Designing a nanobody against a TfoX N-terminal domain-containing protein

The target is a TfoX N-terminal domain-containing protein: MLDESITSEERFAVLVGELLSYPGVTPPADGRQAKKGFGASGLKVHDKIFAMLTRGRLIVKLPKARVDELVVSGDGERFDPRKNGRLMKEWLVLEPTSQIEWLALAREALAFVSAQH

The starting nanobody, numbered sequentially rather than by an antibody scheme: EVQLVESGGGVVQPGGSLRLSCAASGFTLSSNNMYWYRQAAGIERELIASIFKTGYAFYVKSVKGRFTISRDNSENTMYLQMNSLRAEDTGLYYCAKFKESASPTNFRLLREYLYWGQGTLVTVSS

A model of the two together, with the target as the first chain:
């Protein structure tokens, strides 16, 4: 039986709680303004978004080679934020069925985006 | 010993309000990420709100805008203010914290890593 009680919202809440302790990490914007635009509701490090939850899917910023690897393995797809076929090279949308631990993947993203600072 | 004691549940009509309390002992509440879950009859517990040690609050869509989580660090107590209550809010309400300070890495076993209170019953009925 699949564990349907562990929702994407619960997974993301735990992830946010853990990562907020890292230097430079700021929470998703709350309130109505946070509901607009690409990345407005995501976790940021030094004001650059690295992880977000959109329509139940975890979306993380990773190096292109890592994104390519995860697409090939079937763990995700490239992000198309406008649904117009223009695929982002450094953004992965994680497959709901992937066995990759969300916190581990988000830490990879945190490290990647932090290194660009 | 870690203890979590929920209180403040009761019977209320739709549109009404209740304030739940979670009294914590055996640890410092403000040094921990804290969670509110609820459980309707025949359903597994679901996360509804969190307040993190940083003070940041997180809410699931079904309660956002109606519920407010807060804490009083001098009383070592967390609160859940519930407004505009609906029948679907009926259930047992639990506060929770992780058994260890380290984060859980396996979400399939998440519930096994939490300390729970006994729950307080909220009934929303006309």
């Amino acid at each position: 039986m699949l564990d349907e009680s562990i929702t994407s919202e619960e997974r993301f809440a735990v992830l946010v709680g853990e990562l907020l302790s890292y230097p430079g990490v700021t929470p998703p914007a709350d309130g109505r303004q946070a509901k607009k635009g690409f990345g407005a509701s995501g976790l940021k490090v030094h004001d650059k978004i690295f992880a977000m939850l959109t329509r139940g899917r975890l979306i993380v910023k990773l190096p292109k080679a890592r994104v390519d690897e995860l697409v090939v393995s079937g763990d995700g797809e490239r992000f198309d934020p406008r649904k117009n076929g223009r695929l982002m090279k450094e953004w992965l949308v994680l497959e709901p069925t992937s066995q990759i631990e969300w916190l581990a993947l988000a830490r990879e993203a945190l490290a990647f985006v932090s290194a660009q600072h | 010993e870690v203890q979590l004691v929920e209180s403040g549940g009761g019977v209320v009509q739709p549109g009404g309000s209740l304030r739940l309390s979670c009294a914590a002992s055996g640890f410092t509440l403000s040094s921990n990420n804290m969670y509110w879950y609820r459980q309707a009859a025949g359903i597994e517990r679901e996360l509804i709100a969190s307040i993190f040690k940083t003070g940041y609050a997180f809410y699931v869509k079904s309660v956002k805008g109606r519920f407010t989580i807060s804490r009083d660090n001098s009383e070592n107590t967390m609160y859940l203010q519930m407004n505009s209550l609906r029948a679907e809010d009926t259930g047992l309400y639990y506060c929770a914290k992780f058994k260890e300070s380290a984060s859980p890495t396996n979400f399939r076993l998440l519930r096994e890593y939490l300390y729970w209170g006994q729950g307080t019953l909220v009934t929303v009925s006309s």

All structures and binding effects described here are computed, and none has been measured.

The first mutant swaps R to T at position 111, in the nanobody's CDR3 loop, and is predicted to bind far more weakly. In the parent, meaning the best design so far, R111 forms a salt bridge with target E10, hydrogen-bonds to the backbone of target S5 and lies against target I6. Threonine is probably too short to do this, though the model cannot place the mutant reliably.

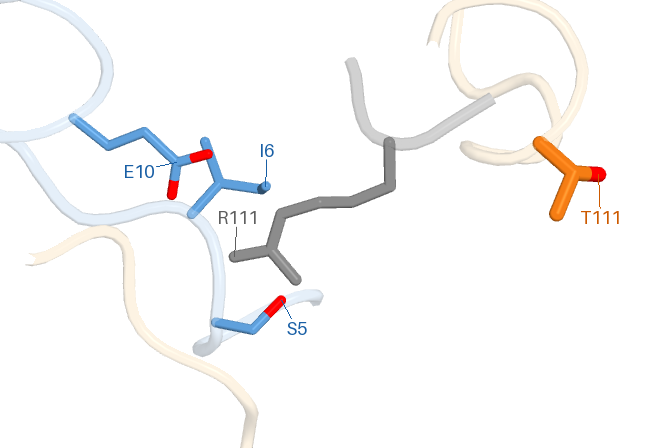
R to T at position 111, overlaid on the parent's pose, with the old side chain gray, the new one orange and target S5, I6 and E10 blue. Dashes in these pictures mark polar contacts in a single prediction; the discussion ignores those that don't recur across predictions.

Swapping F to M at position 58 in CDR2 and Y to N at position 113 in CDR3 strengthens the modelled interaction. F58 rests on target E9 and A13, whereas methionine reaches V16, further along the same helix. Position 113 has no lasting contact before or after. A flexible side chain may fit the helix better, but neither swap is tested alone. Both are carried forward.

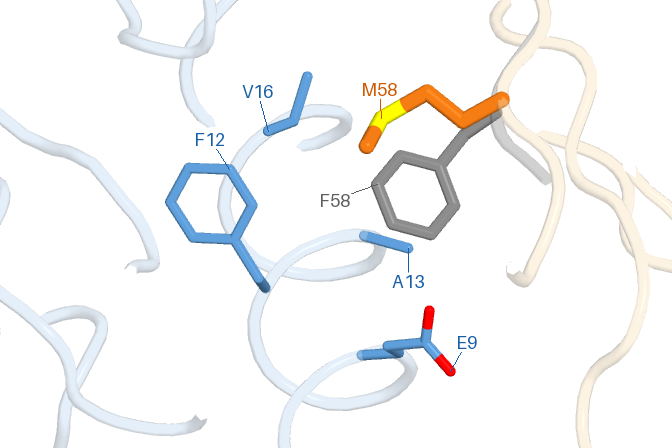
F to M at position 58, with target E9, F12, A13 and V16.

With F to L at position 107 and L to I at position 110, both in CDR3, the nanobody is predicted to bind more tightly. F107 touches target R11 and W102. Leucine keeps R11, trades W102 for target V14, L15 and L103, and hydrogen-bonds through its backbone to target E101. I110 retains target I6, E10 and V14 and adds R11. Together the two seem to fit this largely nonpolar patch more closely, and the mutant becomes the parent.

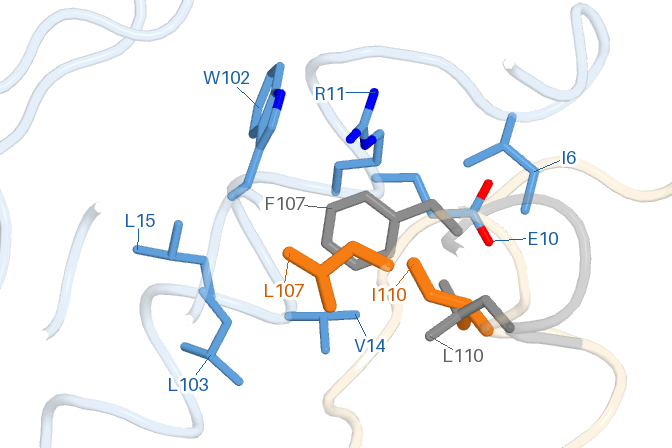
F to L at position 107 and L to I at position 110, with target I6, E10, R11, V14, L15, W102 and L103.

F to W at position 98, in CDR3, ranks worse. Either ring sits against target V14, and nanobody K64 even gains a salt bridge to target D30, so the contacts do not explain the decline.

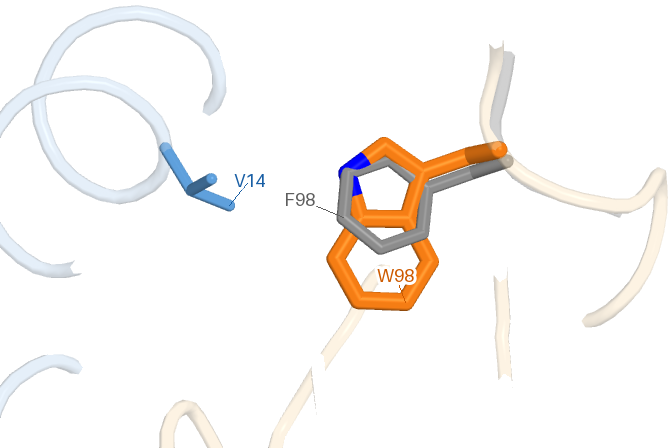
F to W at position 98, beside target V14.

Changing L to R at position 107 and I to F at position 110 is strongly disfavored by the calculation. Arginine gives up leucine's contacts with target V14, L15 and L103 and brings a positive charge close to target R11, which F110 no longer touches. Framework residues V60 and K61 also lose target E9. Charge repulsion and poorer nonpolar packing are plausible causes, but the swaps cannot be judged separately.

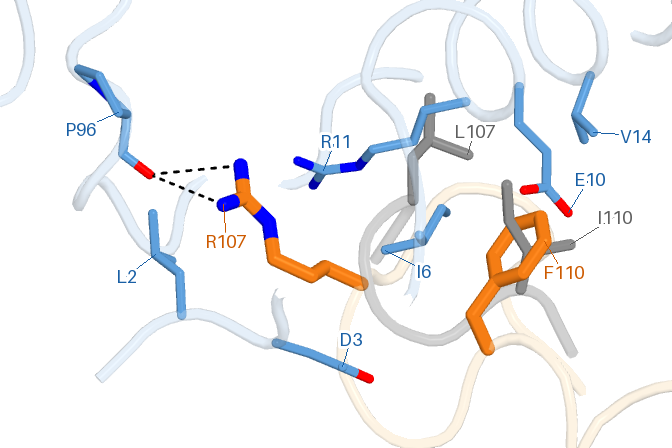
L to R at position 107 and I to F at position 110, with the parent overlaid on the new pose near target I6, R11, V14 and P96.

R to Y at position 111 makes the nanobody much less likely to bind, by the model. Tyrosine only grazes target L2, S5 and E10, and the salt bridge is gone. A bulky, neutral ring appears to be a poor partner for this glutamate.

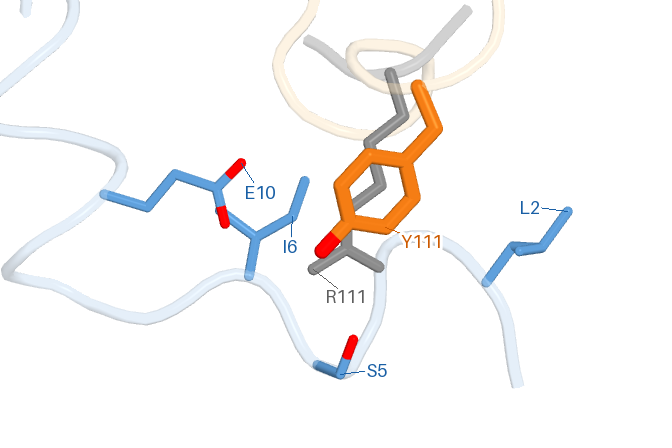
R to Y at position 111, with target L2, S5, I6 and E10.

Swapping Y to R at position 56, in CDR2, weakens the modelled interaction. Tyrosine covers target L20, P27 and P28 and hydrogen-bonds to the backbone of P28, while arginine keeps only P27. A long, charged side chain probably suits this leucine and proline surface poorly.

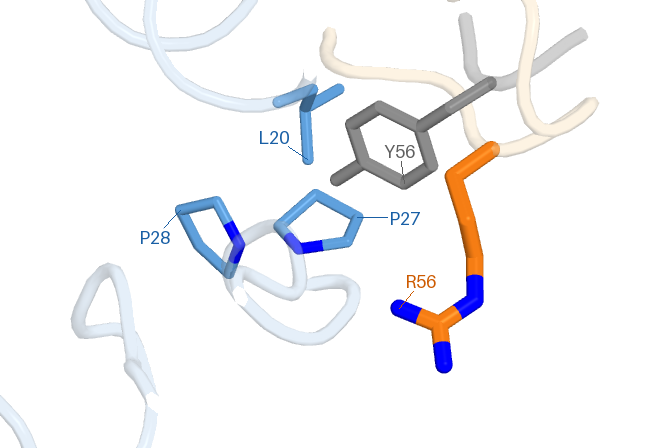
Y to R at position 56, with target L20, P27 and P28.

The mutant with L to Y at position 107 and R to I at position 108 ranks worse. Of leucine's partners, tyrosine keeps only target R11. R108, despite lying near that like charge, forms a salt bridge with target E101 and a hydrogen bond to the backbone of target S98, whereas isoleucine merely brushes target I6. Either set of losses could matter.

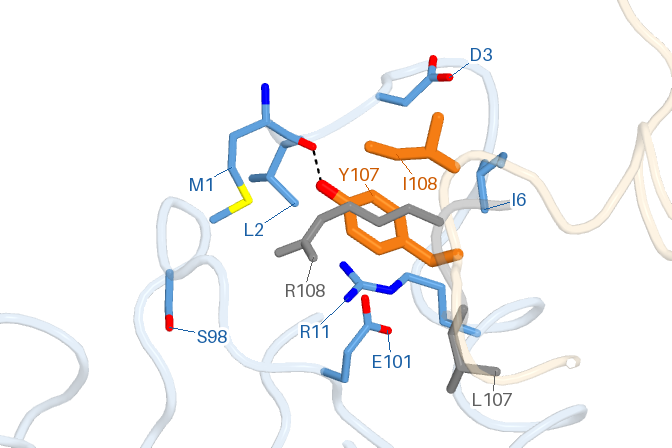
L to Y at position 107 and R to I at position 108, with target I6, R11, S98 and E101.

N to L at position 33, in CDR1, is predicted to bind far more weakly. Asparagine sits against target G17 and hydrogen-bonds to its backbone, which glycine leaves accessible. Leucine's side chain cannot make that bond. This may explain the drop, though the mutant has no dependable modelled position to inspect.

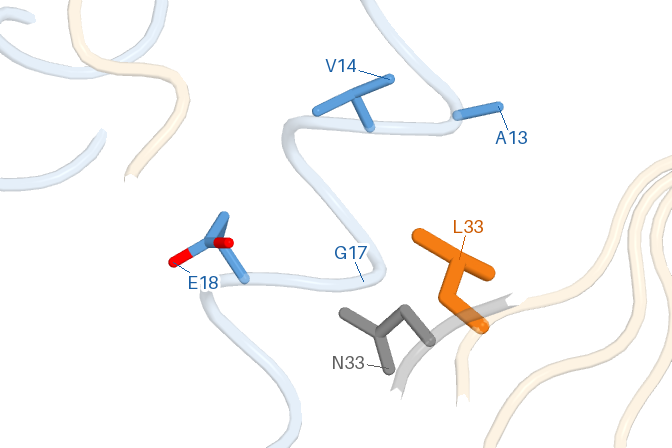
N to L at position 33, with target A13, V14, G17 and E18.

F to V at position 52, in CDR2, is disfavored by the calculation. The ring spans target A13, V16, G17 and L20, but valine reaches only the last two, and the framework loses its contacts with target E9. Valine seems too small to cover this face of the helix.

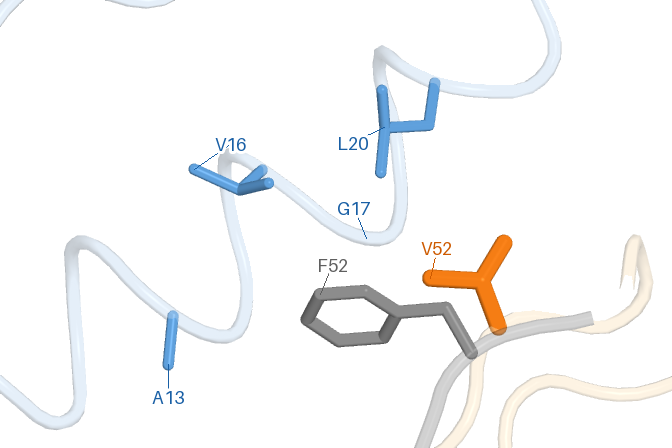
F to V at position 52, with target A13, V16, G17 and L20.

R to H at position 111 leaves predicted binding about the same, and the parent stays. Histidine lies against target I6 and E10 and replaces the salt bridge with a hydrogen bond to E10. This suggests that a well-placed polar contact can serve here without a full positive charge.

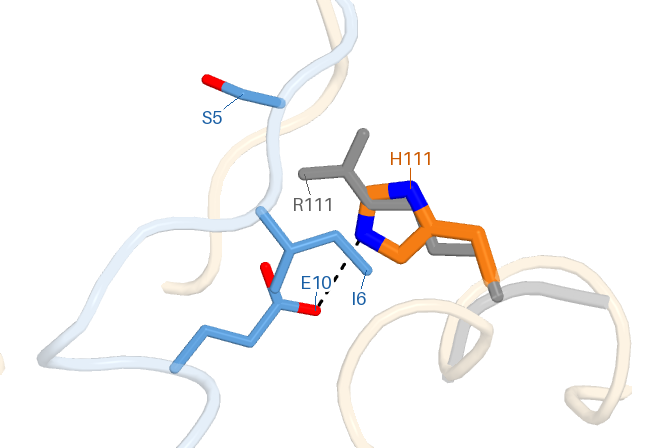
R to H at position 111, with target S5, I6 and E10.

With R to S at position 111, the modelled interaction gets much weaker. Serine hydrogen-bonds to target D3 instead of engaging target I6 and E10. The whole nanobody shifts, and its F52 and M58 lose target A13. The new bonds apparently cannot make up for the original attachment.

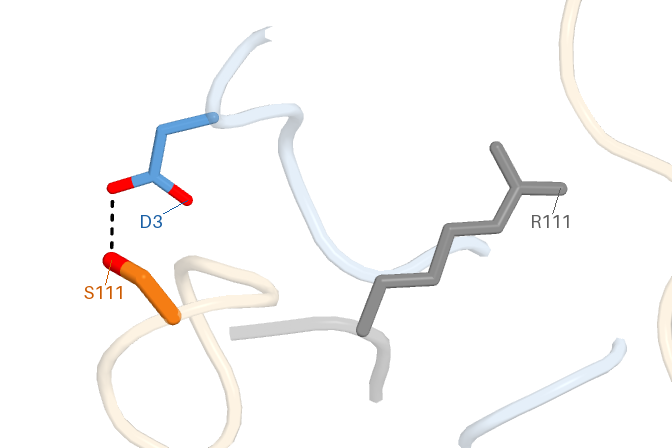
R to S at position 111, with the parent overlaid on the new pose beside target D3.

Swapping T to L at position 105 and N to S at position 106, in CDR3, ranks about level with the parent, and neither is kept. Position 105 only skims target E101 in both designs, while serine loosens the contact that N106 makes with it. These contacts seem to contribute little.

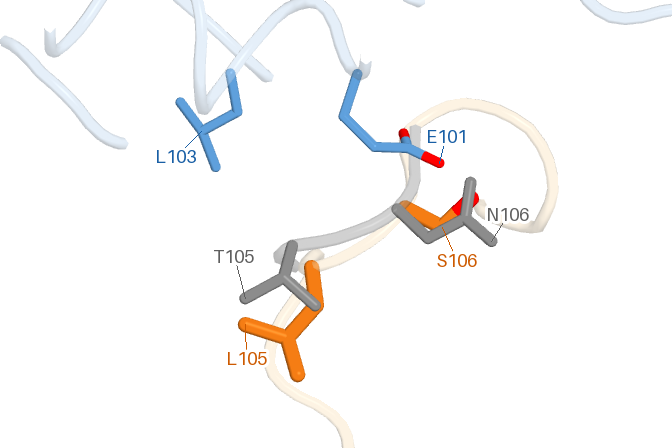
T to L at position 105 and N to S at position 106, with target E101 and L103.

S to A at position 103, in CDR3, is predicted to bind more tightly. Serine hardly reaches target E18, whereas alanine settles against it and forms a hydrogen bond through its own backbone. Removing the hydroxyl may let the loop sit closer to the helix. This mutant becomes the parent.

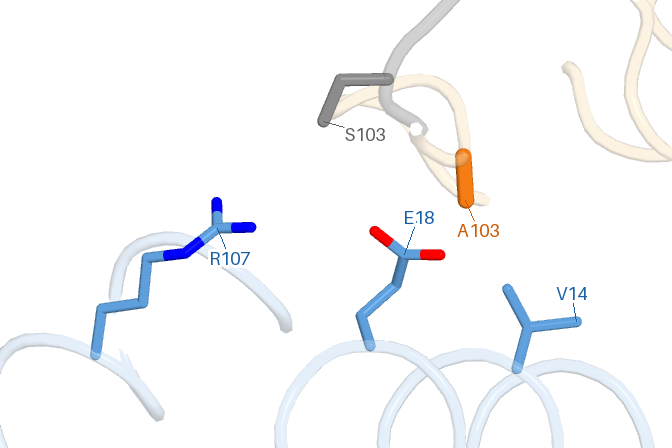
S to A at position 103, with the target's V14, E18 and R107.

Combining A to Y at position 103 with R to W at position 111 ranks far worse. Tyrosine still touches and hydrogen-bonds to target E18, but tryptophan holds neither target I6 nor E10. The earlier single swaps make position 111 the likelier cause, although Y103 is not tested alone.

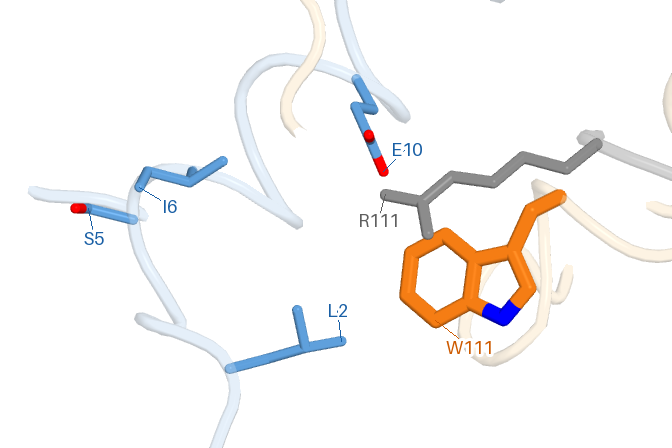
R to W at position 111, with target L2, S5, I6 and E10.

Y to V at position 56 with F to P at position 98 leaves the modelled interaction essentially unchanged, so the parent is retained. Valine keeps target L20 and P27 but loses P28, and proline gives up target V14. Meanwhile nanobody L107 regains target L15, and R111 adds packing against target E10. These gains may offset the losses, and neither aromatic ring looks indispensable.

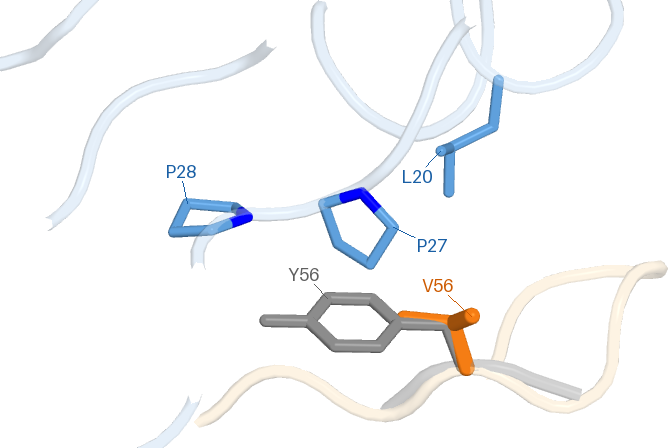
Y to V at position 56, with target L20, P27 and P28.

The mutant with I to Y at position 110 and R to M at position 111 is far less likely to bind, by the model. Tyrosine keeps none of isoleucine's contacts with target I6, E10, R11 and V14. Methionine only grazes target E10 and cannot form a salt bridge. Both swaps may contribute.

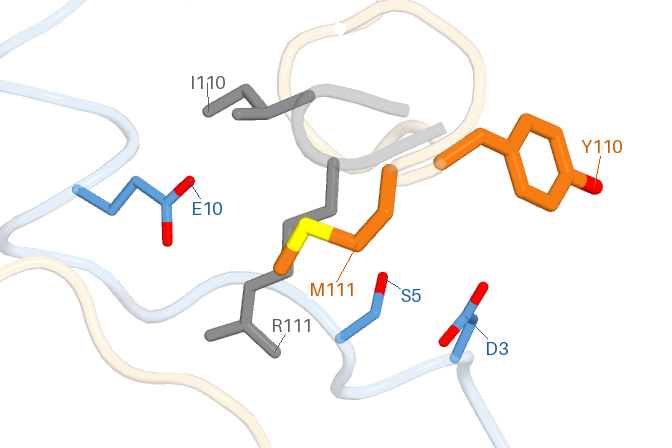
I to Y at position 110 and R to M at position 111, with the parent overlaid on the new pose near target D3, S5 and E10.

The best design carries M58, A103, L107, I110 and N113. It ranks far better than the starting nanobody, and its interface is predicted with confidence.

Its sequence is: EVQLVESGGGVVQPGGSLRLSCAASGFTLSSNNMYWYRQAAGIERELIASIFKTGYAMYVKSVKGRFTISRDNSENTMYLQMNSLRAEDTGLYYCAKFKESAAPTNLRLIRENLYWGQGTLVTVSS

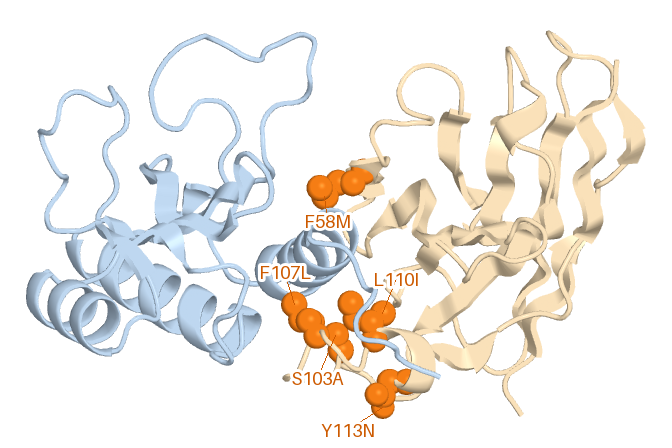
The final complex, with the target pale blue, the nanobody pale orange and the side chains that differ from the start as orange spheres.

The predictions favor a binder that covers the target helix from E9 to L20 with well-fitted nonpolar side chains, secured by polar contacts near both ends. Binder position 111 needs to reach target I6 and bond with E10, as arginine and histidine do, while threonine, serine and tyrosine are strongly disfavored. Position 33 favors asparagine over leucine against the backbone of target G17, and position 103 favors alanine over serine beside target E18.

For packing, the calculation favors the binder's F52 across the helix, the pair L107 and I110 around target R11 and V14, and M58, tested only with N113, near target A13 and V16. It tolerates the paired swaps at binder positions 105 and 106, and valine at 56 with proline at 98. It argues against valine at 52, arginine at 56 and tryptophan at 98, and, on the evidence of paired swaps only, against aromatic rings at 107 or 110 and arginine at 107.